Researcher: How does the starting design, an 85-residue minibinder, sit on its target, an ArnR1-like winged helix-turn-helix domain-containing protein?

The target sequence is: MNRISKVQKEILLRLINGVFNGIQRVKSTHLNAAVNRKLGKTIHPNNFRTSCETLAERGLIVRTKEDFDWHINLTPEGFDKASEWLELVDSSL

The starting binder is: QKYIKFEIPLDGETVKFLVKPDGGSSSPSYKVIFVNGNGPFAALQREQAIKKLEEILKELEKLPDTEEVRELKKKIKKILEILKQ

Modeller: All the structures and binding effects here are computed, not measured in a laboratory. The binder lays its strands across the target's helices. Its Tyr3, Leu18, Ile33, Val35 and Phe41 cover a hydrophobic patch around target Phe20 and Phe79. Binder Lys5 and Lys16 form salt bridges with target Asp80, while binder Lys20 and Lys31 lie against Phe20 and hydrogen-bond to target Asn17 and Asn21, respectively.

Researcher: Does a binder with Tyr3 to Arg, Lys16 to Gly, Lys78 to Met and Ile82 to Val bind more tightly or more loosely?

Modeller: More loosely, by prediction, so the start remains the parent sequence, the one that mutants are built on. In the first strand, Tyr3 contacts target Phe20 and Leu86 and pairs with the backbone of Glu87 and Val89. Lys16 supplies a salt bridge from the second strand. In the second helix, Lys78 rests on target Leu93, which Ile82 only grazes. The mutant has no reliable placement. Losing the ring and the salt bridge could explain that, but no mutation can be singled out.

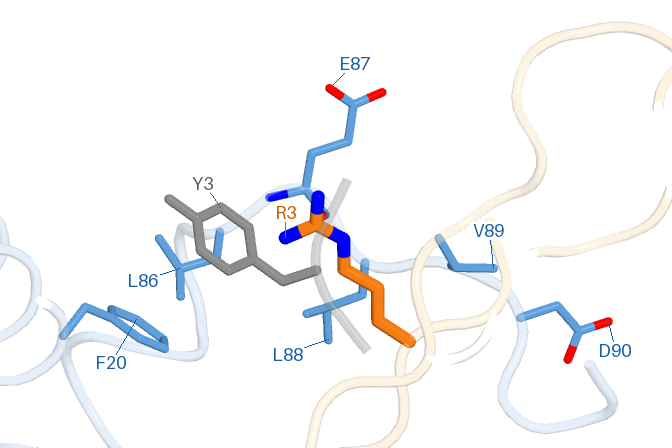
Tyr3 to Arg is overlaid on the parent's pose, with the old side chain gray, the new one orange and target residues, including Phe20, Leu86, Glu87 and Val89, blue. These views use one predicted model apiece and draw its polar contacts as dashes; some don't hold up in repeat predictions, and the text doesn't count them.

Researcher: Does Val35 to Gln strengthen binding?

Modeller: Yes, predicted binding is stronger, and this becomes the parent sequence. Valine in the third strand lies against target Phe79, whereas glutamine only brushes target Pro76, and binder Phe41 loses its own contact with that proline. A polar side chain may suit the edge of the patch, but the contacts don't explain the gain.

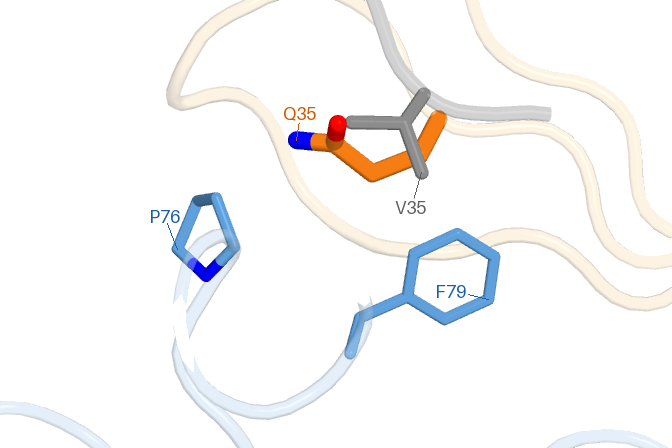
Val35 to Gln is shown beside target Pro76 and Phe79.

Researcher: What does Gln1 to Met do to binding?

Modeller: Nothing notable in the prediction, and it isn't kept. The terminal glutamine hardly reaches target Glu87, and methionine finds no lasting partner. Binder Lys2 gains a contact with target Leu88, to no evident benefit.

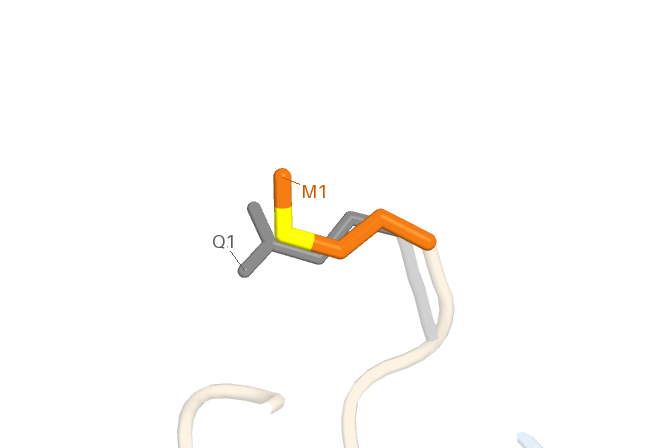
Gln1 to Met is shown with no target residue close enough to draw.

Researcher: Is binding tighter or looser with Lys5 to Glu?

Modeller: It is predicted to be far looser, so lysine stays. From the first strand, Lys5 pairs with target Asp80, hydrogen-bonds to Ser83 and touches Leu88. With glutamate, the binder has no dependable pose, probably because an attraction to Asp80 becomes a repulsion between like charges.

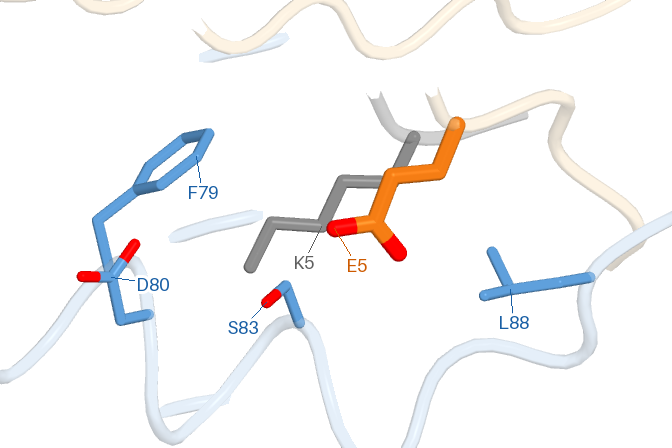
Lys5 to Glu is shown with target Phe79, Asp80, Ser83 and Leu88.

Researcher: Do Pro21 to Ser and Ala42 to Tyr together strengthen binding?

Modeller: Yes, modelled binding improves, and both join the parent sequence. Position 21, in the second strand, has no stable target contact before or after, and position 42, in the fourth, just skims target Gln24 either way. Binder Lys2, Ile4 and Lys5 actually lose packing against target Glu87, Val89 and Leu88, respectively, so the contacts offer no explanation. Replacing proline might help the strand, but either mutation could be responsible.

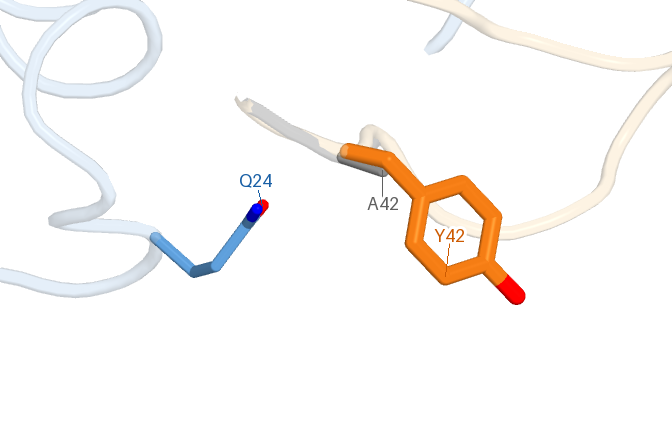
Ala42 to Tyr is shown beside target Gln24.

Researcher: What does Ile33 to Trp do?

Modeller: It greatly weakens predicted binding and is dropped. Ile33, in the third strand, fits against target Val19, Phe20 and Phe79 at the heart of the interface. Tryptophan leaves the complex without a clear arrangement. It is hydrophobic too, but its double ring is probably too large for the space.

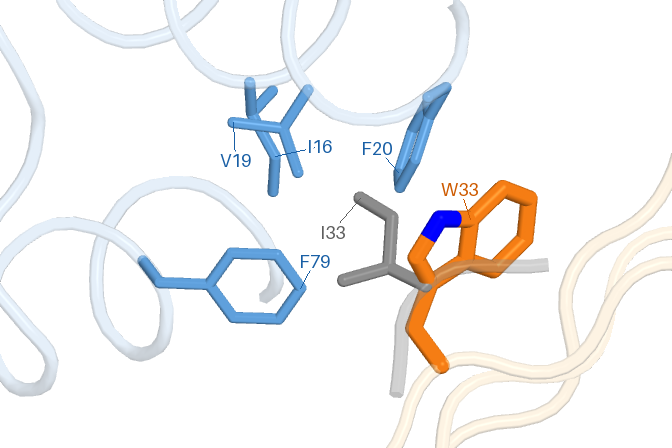
Ile33 to Trp is shown among target Ile16, Val19, Phe20 and Phe79.

Researcher: Does the Leu63 to Lys mutant bind more tightly or more loosely?

Modeller: Neither; it is expected to bind about as well, and the parent sequence stands. Neither side chain holds a target contact from this loop, which may be why the added charge matters so little.

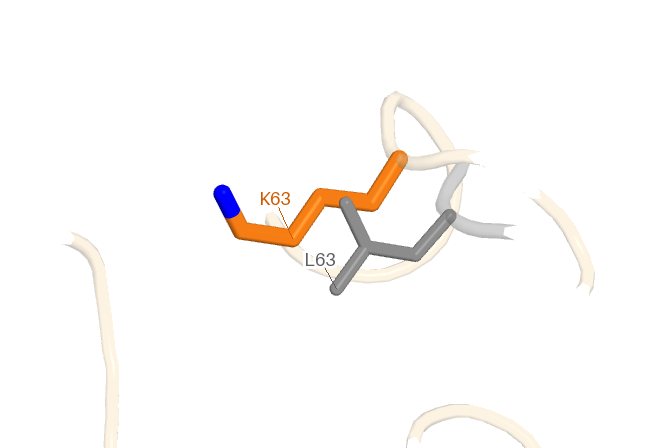
Leu63 to Lys is shown with no target residue within drawing range.

Researcher: Does Val15 to Met strengthen binding?

Modeller: Yes, computed binding is stronger, and the methionine is carried forward. This second-strand position has no consistent contact with the target in either form, but binder Gln35 now settles against target Pro76. The effect may be indirect, through a change in how the sheet sits.

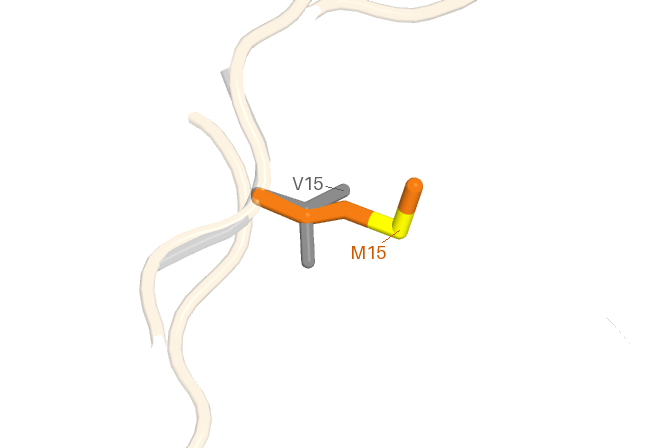
Val15 to Met is shown without target residues, none being near enough.

Researcher: What happens to binding with Lys5 to Asn?

Modeller: It weakens sharply in the prediction, so Lys5 is retained. Lysine provides the salt bridge to target Asp80 and the hydrogen bond to Ser83, and the mutant cannot be placed with any certainty. Asparagine is neutral, so repulsion cannot account for both this result and the glutamate one. The site seems to need lysine's positive charge, its reach or both.

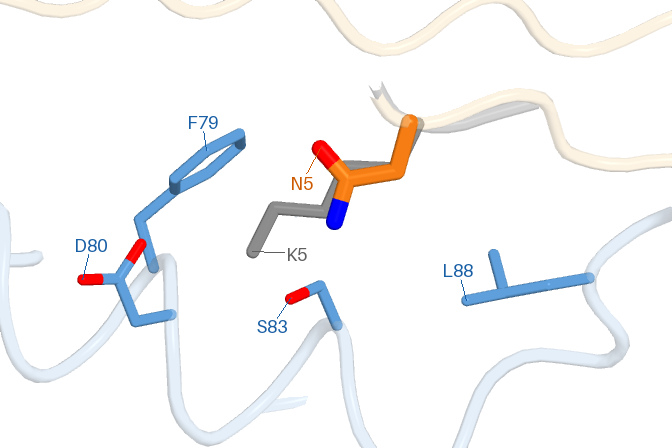
Lys5 to Asn is overlaid on the parent's pose near target Phe79, Asp80, Ser83 and Leu88.

Researcher: With Met15 now in the binder, does Leu63 to Lys make binding tighter or looser?

Modeller: Neither; predicted binding is again about the same, and the mutation is left out. As before, the loop position engages nothing on the target, whether it carries leucine or lysine.

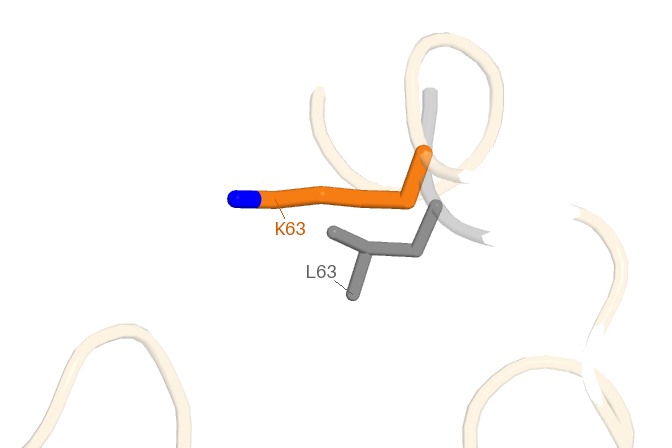
Leu63 to Lys is shown, with the target too distant to draw.

Researcher: Do Gln1 to Tyr and Phe41 to Asp strengthen binding?

Modeller: No, modelled binding gets much weaker, and neither is kept. From its loop, Phe41 contacts target Val19, Leu74, Thr75 and Phe79 and makes a backbone hydrogen bond to Gln24. Aspartate retains only a glancing touch on Gln24, and binder Lys16 loses contact with target Phe79. Tyr1, like the earlier methionine, finds no steady partner. That makes a charge beside the hydrophobic patch the likelier cause, though this mutant doesn't isolate it.

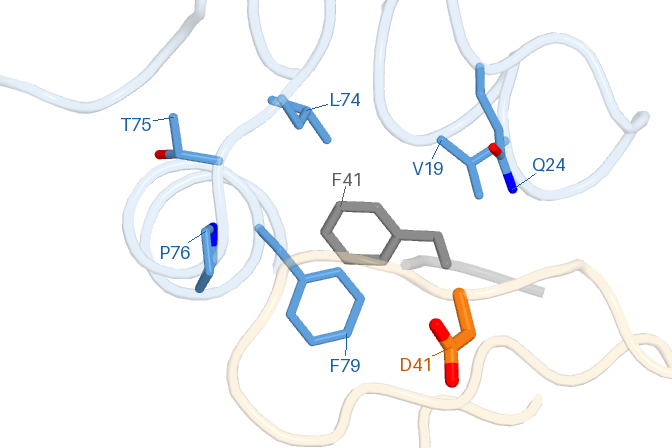
Phe41 to Asp is shown with target Val19, Gln24, Leu74, Thr75, Pro76 and Phe79.

Researcher: What does Ile33 to Tyr do to binding?

Modeller: It is predicted to weaken it severely, so isoleucine stays. The fit against target Val19, Phe20 and Phe79 gives way to an uncertain pose. Tyrosine and tryptophan both fare badly here, which suggests that the site suits a compact aliphatic side chain and lacks room for a large ring.

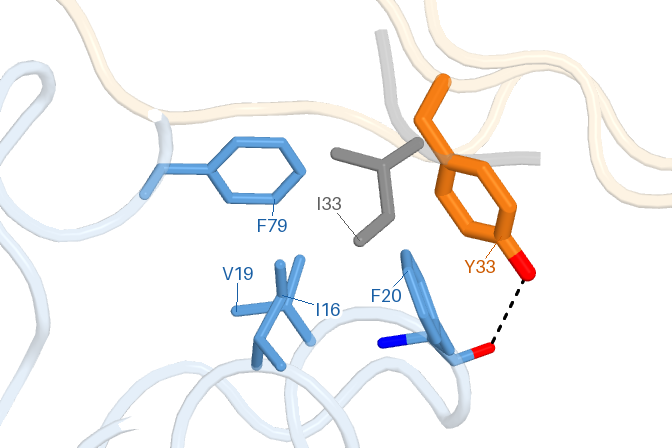
Ile33 to Tyr is shown among target Ile16, Val19, Phe20 and Phe79.

Researcher: Take Lys2 to Tyr, Phe41 to Val, Ala43 to His and Leu63 to Lys together. Is binding tighter or looser?

Modeller: Tighter, according to the prediction, and all four enter the parent sequence. In the fourth strand, Ala43 only brushes target Val19, Phe20 and Gly22, whereas histidine hydrogen-bonds to the backbone of Phe20 and lies against Gly22. Val41 keeps hydrophobic contact with target Val19 and Phe79 but gives up Leu74, Thr75 and the bond to Gln24. Tyr2 rests on target Val89 as lysine does, and position 63 stays out of the interface.

Elsewhere, binder Lys5 and Gln35 gain packing against target Phe79, and Lys16 against Asp80, while Tyr3 loses its backbone bond to target Glu87. The histidine's hydrogen bond is a plausible contributor, but the credit belongs to the set.

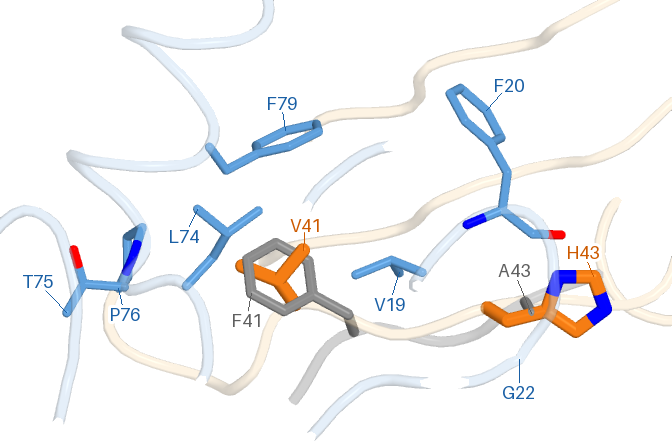
Phe41 to Val and Ala43 to His are shown with target residues including Val19, Phe20, Gly22 and Phe79.

Researcher: Do Tyr30 to Ile and His43 to Ile strengthen binding?

Modeller: No, computed binding is far weaker, and both are discarded. No convincing pose emerges. Isoleucine's side chain cannot replace the hydrogen bond from His43 to the backbone of target Phe20. Tyr30, in the third strand, has no lasting target contact but might support the binder's fold, so either mutation could do the damage.

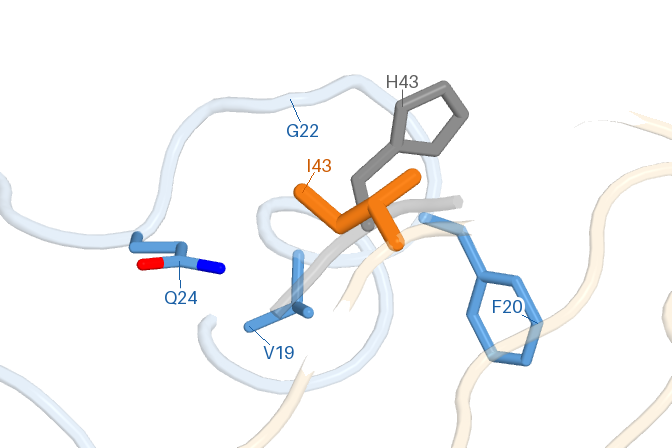
His43 to Ile is shown beside target Val19, Phe20, Gly22 and Gln24.

Researcher: What does Lys20 to Asp do?

Modeller: It greatly weakens predicted binding, so the parent sequence is unchanged. There, this second-strand lysine lies against target Phe20, while the mutant has no well-defined position on the target. Aspartate reverses the charge and removes the long hydrocarbon stem that can cover an aromatic ring, and either change could matter.

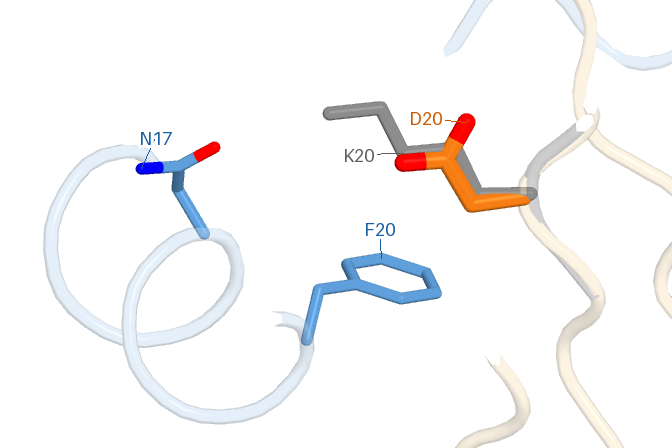
Binder Lys20 to Asp is shown with target Asn17 and Phe20.

Researcher: Does Lys20 to Pro give tighter or looser binding?

Modeller: Much looser, as modelled, and it isn't adopted. Again, a pose with lysine against target Phe20 gives way to no trustworthy one. Losing the long, positive side chain may be the shared cause. Proline also lacks a backbone amide hydrogen and may distort the strand.

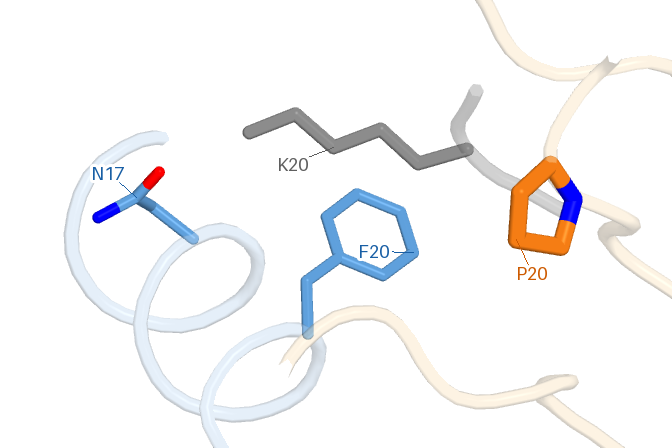
Binder Lys20 to Pro is shown with target Asn17 and Phe20.

Researcher: Do the binder mutations Val19 to Trp, Lys20 to Leu, Lys31 to Leu and Ile82 to Trp strengthen binding?

Modeller: No, it is expected to be far weaker, and none is kept. In the parent sequence, both lysines flank target Phe20, and Lys31, in the third strand, hydrogen-bonds to target Asn21. Binder Val19 scarcely meets Phe20, and Ile82 has no steady contact. The mutant's placement is unresolved. Leucines lack the charged tips, and the tryptophans may crowd the fold, but these effects can't be separated.

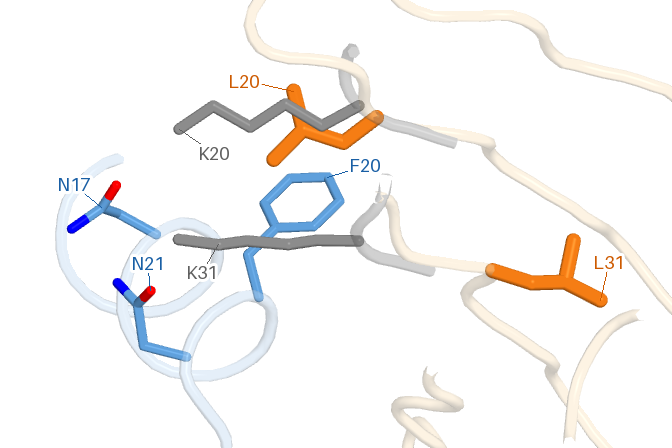
Lys20 to Leu and Lys31 to Leu are overlaid on the parent's pose near target Asn17, Phe20 and Asn21.

Researcher: Which design comes out best overall?

Modeller: The one combining Lys2 to Tyr, Val15 to Met, Pro21 to Ser, Val35 to Gln, Phe41 to Val, Ala42 to Tyr, Ala43 to His and Leu63 to Lys. It is predicted to bind far better than the start, with a confidently modelled interface.

Its sequence is: QYYIKFEIPLDGETMKFLVKSDGGSSSPSYKVIFQNGNGPVYHLQREQAIKKLEEILKELEKKPDTEEVRELKKKIKKILEILKQ

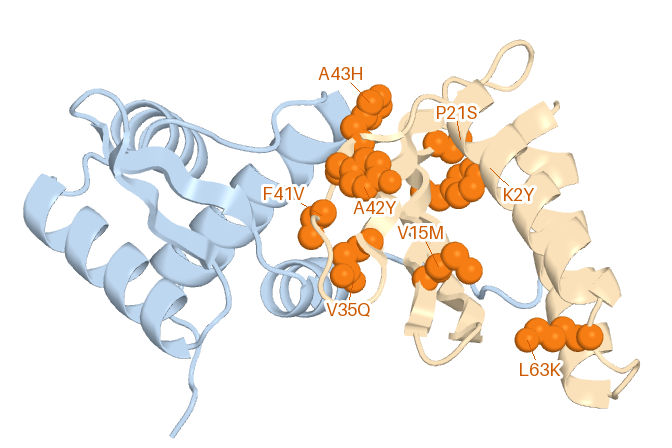
The whole final complex is shown with the target pale blue, the binder pale orange and side chains that differ from the start as orange spheres.

Researcher: What does this target want from a binder?

Modeller: The predictions favor a sheet that covers target Phe20 and Phe79 with hydrophobic side chains: Tyr3, Leu18, a compact Ile33 and a nonpolar residue at 41, where valine suffices alongside its companion mutations. Tyr3 also pairs with the backbone of target Val89. Around that core they favor long, positive side chains, with Lys5 and Lys16 reaching target Asp80, and Lys20 and Lys31 lying against target Phe20. At the rim, the best design sets Gln35 against target Pro76 and Phe79, Tyr42 against Gln24, and His43 in a hydrogen bond with the backbone of Phe20.

The predictions disfavor large aromatics at binder position 33, glutamate or asparagine at 5, and aspartate or proline at 20. Less certainly, since the evidence comes from combined mutations, they also argue against an acidic residue at 41 and against giving up the histidine at 43.